User: The target is a transmembrane protein from Rhodothermus: MKTMKYRLLWCFLLLLPGNATGAESGLIQTIPVERTRIYRTKATFLYHFAQFSLWPDKAFEGAETPLRLCLLGKNPFGEALEQLKGKTVHNRPLEIRHLPAGASAQGCHIVFIGAMPTQMLQAALAQLRHQPVLTIGEGEDFLRQGGIVRLVEEGNRVHFEINVTAARRAGLQLSARLLRLARIYEEKR

The starting design is a 65-residue minibinder: MPFTWEDLFFELVEAYMYGIIDLDDYEALMRDYRRAKRSGDMERFRRRFRRVAREKFGVDLPDAA

Modelled complex:
């Protein structure tokens, strides 16, 4: 009841856009401030997915090897990833890399796969399927194609779905706390 | 068991994901969370988070003690 009241007030306020009149007739630009805020939230989620996942020792060359978060293809985060600079994960420095679509993700521990054509996505996920890489995406078919974590938007809320079978194939261990928050994706046999 | 910084993070994220708090409150509380974690002042943050949850959304968060 009280949650619904606040959500209705919030939605009502967001539906009063003010002054951008005739120029918005069906050609509405995205609202950059709200998109930026959503991707800052998603960037916080990426950092904590790293904190609450365990890689096999073979994923790292040594004790000082950084944990590598790679952005493959389109980067919707823009400046939202700047909040992650200088952070550590499991006592390893967090390193952020930007890779063009089609590039090798060799040496990555987390790969955010930006929007791309279905066949390119399939090829990227096929190359990573059995690698100790936490794959993260946003597409509706991401988990069905073997991705591990899908970020989902509902209004101004972000939640996530996890393909636990895909995480196990990658040799990754996800914390019980993280799995409790996730919507679990069930692979078809 | 006393609340940990991990417990507080997951409670904040859960409240946001399930609509108990909105994006504005989430962002403000996350900034307060990060500040409190850097300074080590967990109890001050827990009091603020508990107050916001109760006053704005009518939700009583559990006491860690």
């Amino acid at each position: 009841m009280k949650t619904m009241k606040y959500r209705l007030l919030w939605c009502f306020l967001l539906l009063l856009p003010g002054n951008a009149t005739g120029a918005e007739s069906g050609l509405i630009q995205t609202i950059p401030v709200e998109r930026t805020r959503i991707y800052r939230t998603k960037a916080t989620f990426l950092y904590h997915f790293a904190q609450f996942s365990l890689w096999p020792d073979k994923a790292f060359e040594g004790a000082e090897t950084p944990l590598r978060l790679c952005l493959l293809g389109k980067n919707p985060f823009g400046e939202a990833l700047e909040q992650l600079k200088g952070k550590t994960v499991h006592n390893r420095p967090l390193e952020i890399r930007h890779l063009p679509a089609g590039a090798s993700a060799q040496g990555c521990h987390i790969v955010f796969i930006g929007a791309m054509p279905t066949q390119m996505l399939q090829a990227a996920l096929a190359q990573l399927r059995h690698q100790p890489v936490l794959t993260i995406g946003e597409g509706e078919d991401f988990l069905r194609q073997g991705g591990i974590v899908r970020l989902v938007e509902e209004g101004n809320r972000v939640h996530f779905e996890i393909n636990v079978t895909a995480a196990r194939r990658a040799g990754l261990q996800l914390s019980a706390r993280l799995l409790r928050l996730a919507r679990i994706y069930e692979e078809k046999r | 068991m006393p609340f940990t910084w991990e417990d507080l993070f997951f409670e904040l994220v859960e409240a946001y994901m399930y609509g108990i708090i909105d994006l504005d409150d989430y962002e403000a509380l996350m900034r307060d969370y990060r500040r409190a974690k850097r300074s080590g002042d967990m109890e001050r943050f827990r009091r603020r988070f508990r107050r916001v949850a109760r006053e704005k959304f009518g939700v009583d968060l559990p006491d860690a003690a």

What is the site like?

Expert: It is largely helical, with an aromatic patch formed by target Phe45, His48, Phe49 and Phe52, and a strand contributing Arg157 to Phe160. Target Arg37, Arg40, Arg177 and Arg180 add positive charge. Every structure and binding effect here is computed, not measured.

User: Binder Tyr26 rests against target Thr41. If you try Tyr26Thr, what do you anticipate for binding?

Expert: A predicted decline, so the starting design remains the baseline, the best so far. No reliable pose emerges; threonine may be too short to replace the ring's packing.

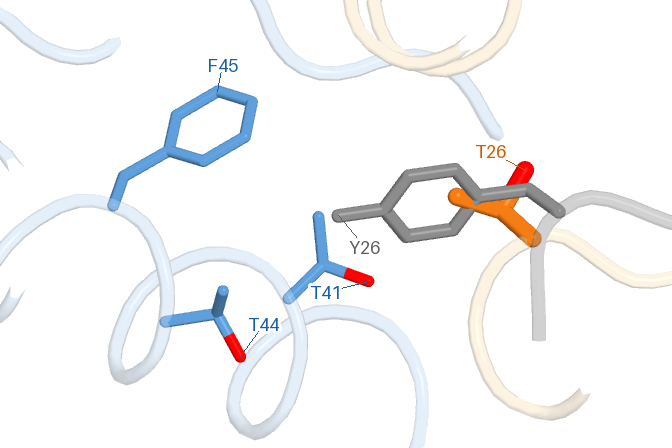
Tyr26Thr overlaid on the earlier pose, with the old side chain gray, the new one orange, and target Thr41, Thr44 and Phe45 blue. These views use one predicted model apiece and draw its polar contacts as dashes; only those that persist from model to model count as bonds in the text.

User: Binder Met17 touches target His159 and Phe160, and its backbone hydrogen-bonds to Arg157. Verdict on Met17Val?

Expert: Detrimental in the prediction, so methionine stays. The mutant cannot be placed confidently. Short, branched valine probably lacks the reach, and it suits helices less well.

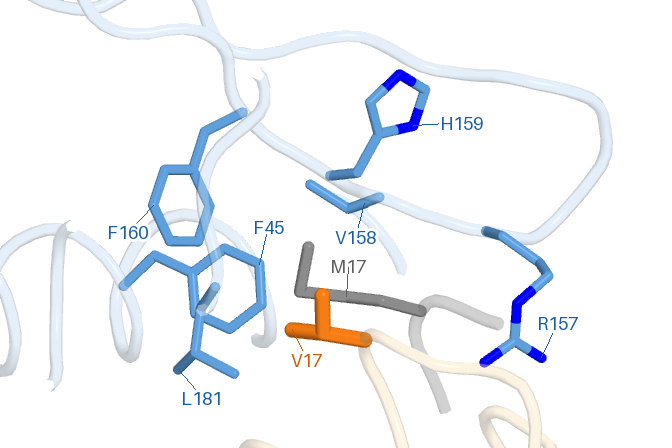
Met17Val with target Phe45, Arg157, His159, Phe160 and Leu181.

User: Binder Phe9, in the first helix, meets target His48 and Phe52. Report the expected outcome of Phe9Trp relative to the baseline.

Expert: Likely improved, and it is carried forward. Tryptophan keeps both contacts, reaches target Phe45 and hydrogen-bonds to His48. Its larger ring and NH group plausibly explain the gain.

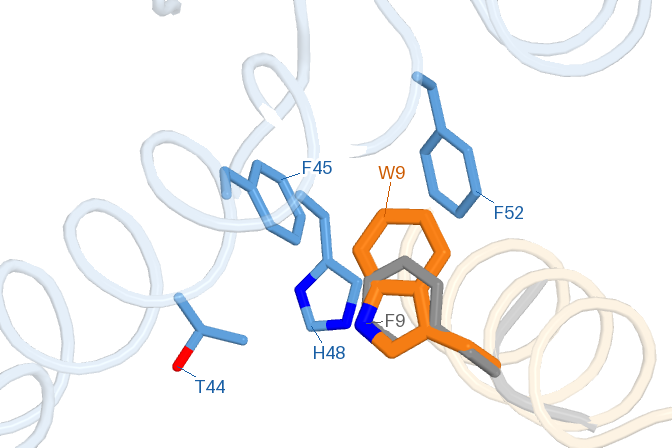
Phe9Trp, with the old binder overlaid on the new pose, beside target Phe45, His48 and Phe52.

User: Binder Tyr16 contacts target Thr41, Phe45 and Asn156 to Val158, hydrogen-bonding to the backbones of Asn156 and Val158. What do you anticipate from Tyr16Phe?

Expert: A large predicted improvement, making this the baseline. The pose shifts, and the ring settles against target Thr41, Thr44, Phe45 and His48. Binder Val13 gains target His48 and Phe52, while binder Trp9 gains Gln51 but loses its hydrogen bond. Binder Glu6 and Asp7 also lose contacts. Removing the hydroxyl may free the ring from the strand to fit the helix better.

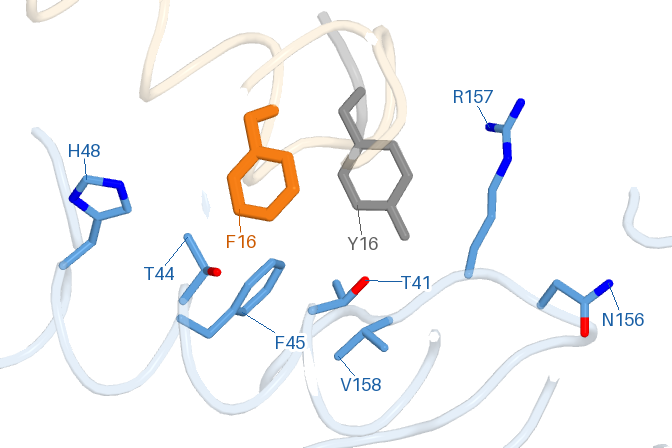
Tyr16Phe among target Thr41, Thr44, Phe45, His48 and Asn156 to Val158.

User: Binder Asp63 lies in a loop without lasting target contact. Verdict on Asp63Glu?

Expert: Predicted to be neutral, so the baseline stands. Although the pose shifts, glutamate carries the same charge and finds no steady partner either.

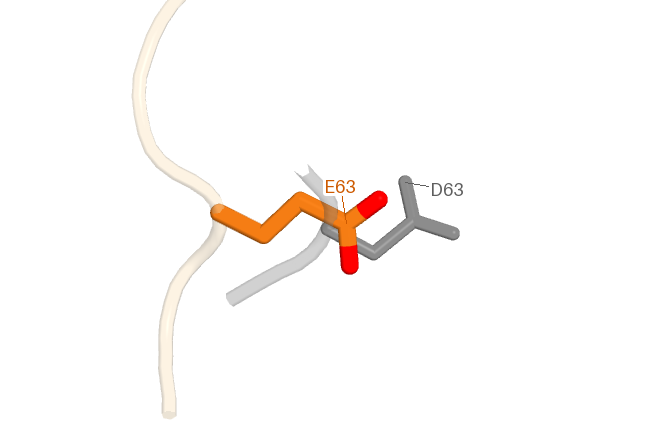
Asp63Glu, with the old binder overlaid on the new pose and no target residue near enough to draw.

User: Binder Ala15 touches target Trp10. How is Ala15Leu expected to compare with the baseline?

Expert: Likely comparable, and it is not kept. Leucine meets the same tryptophan, while binder Glu14 loses its salt bridge to target Arg177 and binder Met17 leaves target Phe52. Those losses may offset any extra packing.

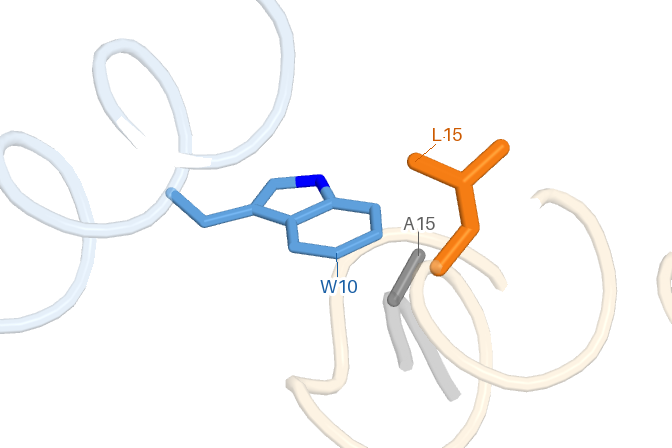
Ala15Leu beside target Trp10.

User: Binder Phe3 touches target Tyr6, binder Glu14 meets target Arg177 and Leu181, and binder Leu23 lies against target Arg40. Binder Trp5 has no steady partner. What do you anticipate from Phe3Glu, Trp5Asp, Glu14Ala and Leu23Asp together?

Expert: A predicted decline, so none is kept. Binder Asp23 forms salt bridges with target Arg37 and Arg40, but binder Glu27 loses its own to Arg40. Binder Glu3 and Ala14 only graze the target, Asp5 stays free, and Asp7 takes over pairing with target Arg177. Lost packing may outweigh the new pairs, though no single replacement can be blamed.

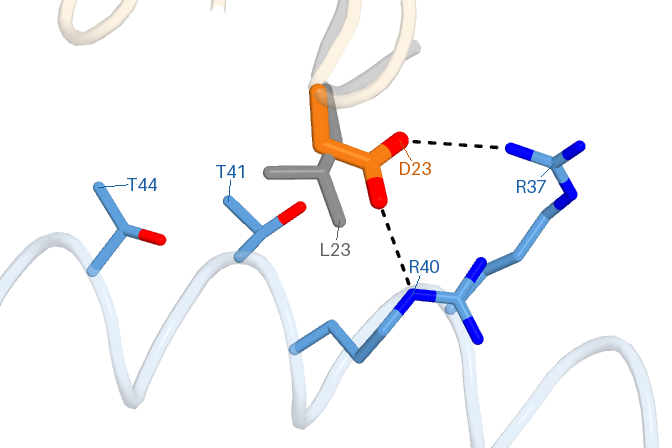
Leu23Asp with target Arg37, Arg40, Thr41 and Thr44.

User: Binder Glu11 sits against target Tyr6. Verdict on Glu11Ile?

Expert: Neutral, as computed, leaving the baseline unchanged. The pose moves and isoleucine meets target Leu9, apparently trading one contact for another of similar value.

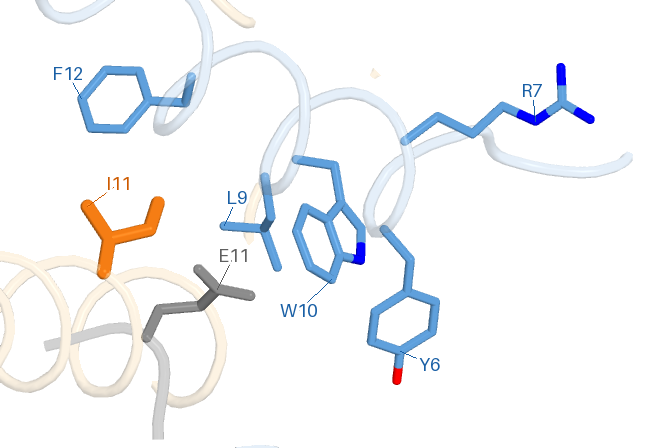
Glu11Ile near target Tyr6, Leu9 and Trp10.

User: Binder Glu27, in the second helix, forms a salt bridge with target Arg40. Report the expected outcome of Glu27Arg.

Expert: Likely greatly impaired relative to the baseline, so glutamate stays. There is no dependable pose, but reversing the charge probably turns attraction to target Arg40 into repulsion.

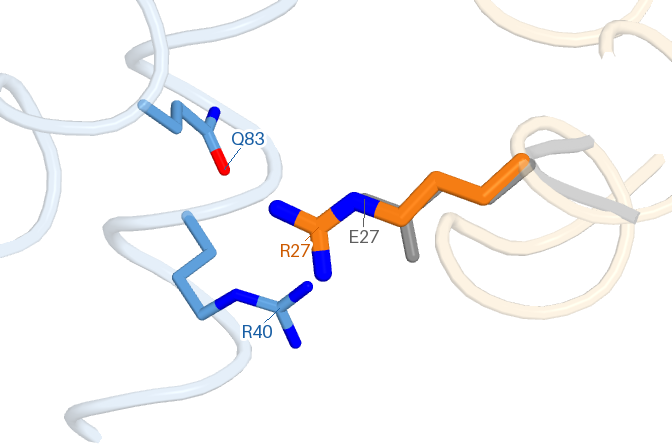
Glu27Arg overlaid on the earlier pose, with target Arg40 and Gln83.

User: Binder Phe3, Trp9 and Leu23 touch target Tyr6, Gln51 and Arg40 respectively, and binder Val13 meets target His48 and Phe52. What do you anticipate from Phe3Arg, Trp9Glu, Val13Leu and Leu23Asp?

Expert: A steep predicted decline, and the mutant is dropped. Its placement is too uncertain for contacts to explain why. Losing the ring at binder position 9 or crowding position 13 could contribute, but neither change is isolated.

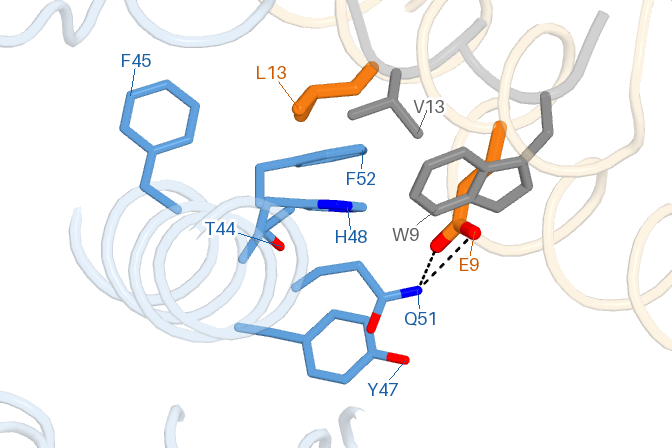
Val13Leu and Trp9Glu with target Phe45, His48, Gln51 and Phe52.

User: Binder Trp9 touches target Gln51, binder Glu14 and Glu27 pair with target Arg177 and Arg40, and the backbone of binder Gly19 hydrogen-bonds to target Arg157. Verdict on Trp9Thr, Glu14Tyr, Gly19Trp and Glu27Trp?

Expert: Predicted to be strongly detrimental, so the baseline holds. No trustworthy pose results. Removing two acids, shrinking an aromatic and adding bulk at a loop glycine are all possible causes.

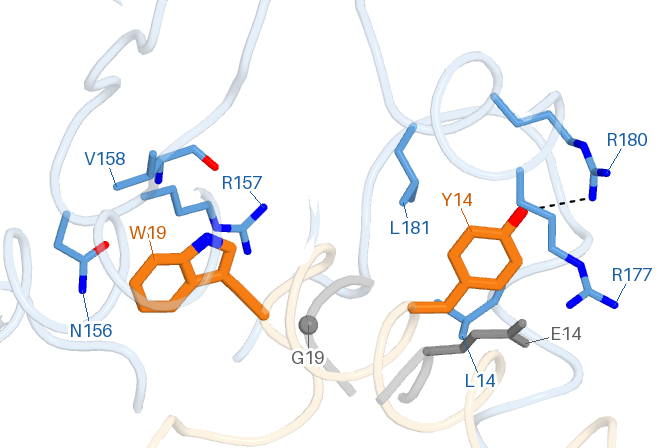
Glu14Tyr and Gly19Trp with target Arg157, Arg177, Arg180 and Leu181.

User: Binder Glu14 meets target Arg177 and Leu181, and binder Phe16 covers target Thr41, Thr44, Phe45 and His48. Binder Arg46 brushes target Tyr6, and binder Pro62 touches target Leu9. Report the expected outcome of Glu14Met, Phe16Thr, Arg46Val and Pro62Phe.

Expert: Likely much impaired, and none carries forward. In a shifted pose, binder Thr16 retains only target His48, binder Met14 skims target Leu181, and binder Phe62 meets target Tyr6. Binder Val46 has no stable contact, and Phe10 loses target Phe52 and Arg177. Lost aromatic packing may outweigh new salt bridges from binder Glu6, though the four effects cannot be separated.

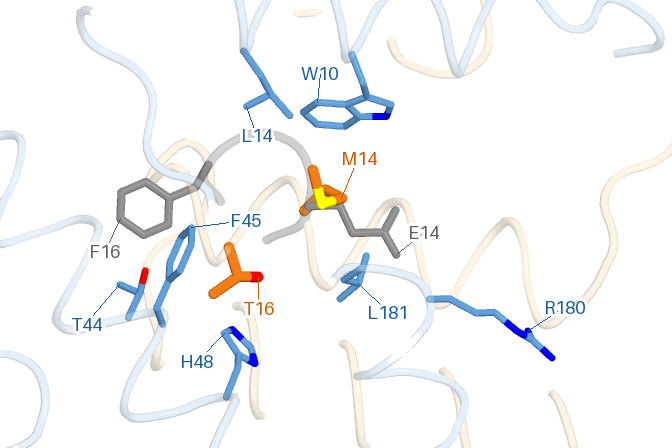
Glu14Met and Phe16Thr with target Thr44, Phe45, His48 and Leu181.

User: Binder Leu23 leans on target Arg40. What do you anticipate from Leu23Ile?

Expert: A predicted improvement, which becomes the baseline. Isoleucine contacts target Arg37, Arg40 and Thr41, while binder Asp22 and Asp24 gain salt bridges to target Arg37 and Arg40 respectively. Branching nearer the backbone may seat the start of the second helix better, bringing those acids into range.

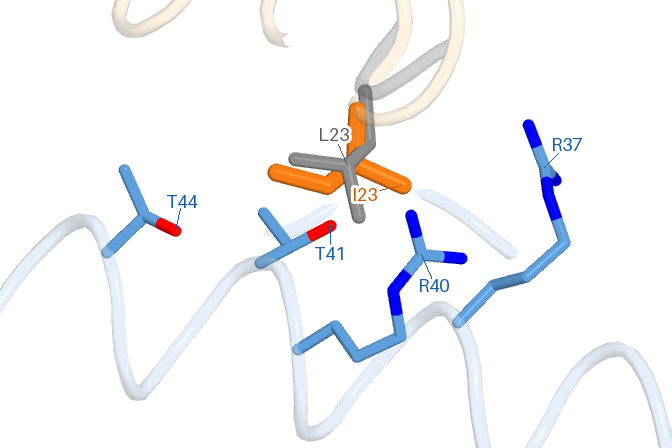
Leu23Ile with target Arg37, Arg40, Thr41 and Thr44.

User: Binder Trp9 now touches target Gln51 and Phe52, while binder Phe49, Phe57 and Asp60, in the third helix, make no lasting target contact. Verdict on Trp9Tyr, Phe49Leu, Phe57Arg and Asp60Glu?

Expert: Beneficial in the prediction, and all four join the baseline. The pose shifts, binder Tyr9 lies against target Gln51 and hydrogen-bonds to it, and binder Phe16 leaves target His48. The other three still lack steady target partners. The hydrogen bond may help, but the credit belongs to the set.

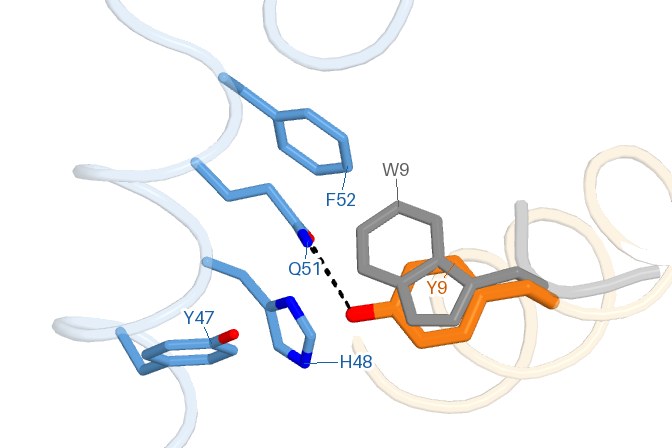
Trp9Tyr with target Tyr47, His48, Gln51 and Phe52.

User: Binder Met17 now nestles among target Phe45, His48, Phe49, Phe52, Phe160 and Leu181. Report the expected outcome of Met17Phe.

Expert: Likely comparable to the baseline, so methionine remains. The ring keeps those partners except target Phe52, and binder Ile23 loses target Thr44. Given the valine result, this position seems to need hydrophobic reach more than one exact shape.

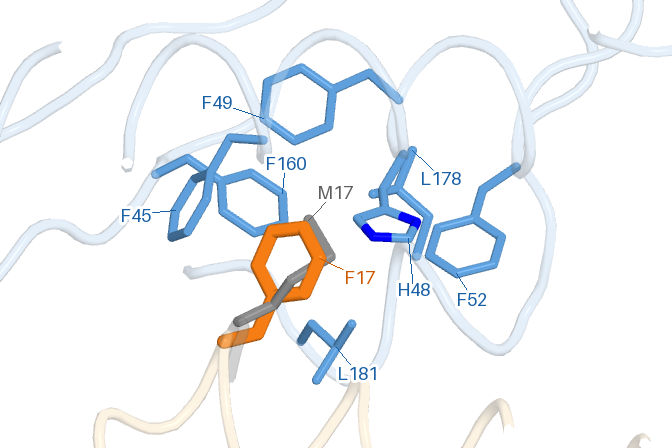
Met17Phe among target Phe45, His48, Phe49, Phe52, Phe160 and Leu181.

User: Which design is best overall?

Expert: The one carrying Phe9Tyr, Tyr16Phe, Leu23Ile, Phe49Leu, Phe57Arg and Asp60Glu. Its interface is confidently modelled, and its predicted binding is far better than the starting design's.

Its sequence is: MPFTWEDLYFELVEAFMYGIIDIDDYEALMRDYRRAKRSGDMERFRRRLRRVAREKRGVELPDAA

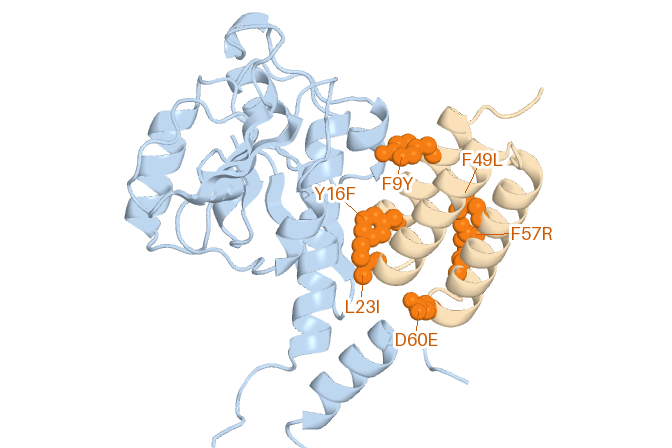
The final complex, with the target pale blue, the binder pale orange and side chains that differ from the start as orange spheres.

User: What does this target want from a binder?

Expert: The predictions favor a hydrophobic helix face over the target's aromatic patch, built from binder Phe10, Val13, Phe16 and Met17. Position 16 does best with a ring lacking the hydroxyl, and 17 with a long or large nonpolar side chain. At binder position 9, an aromatic able to hydrogen-bond appears suitable.

Around that core, they favor acids facing arginines: binder Glu14 toward target Arg177 and Arg180, and binder Asp22, Asp24 and Glu27 toward the target's Arg37 and Arg40 pair. Binder Ile23 supplies branched packing there, while Tyr26 rests on target Thr44 and hydrogen-bonds to target His48.

They argue against a positive charge at binder position 27 and short side chains at 17 or 26. Removing the rings at 9 or 16, losing the acid at 14 or putting aspartate at 23 also looks unfavorable, though that evidence comes only from combined replacements.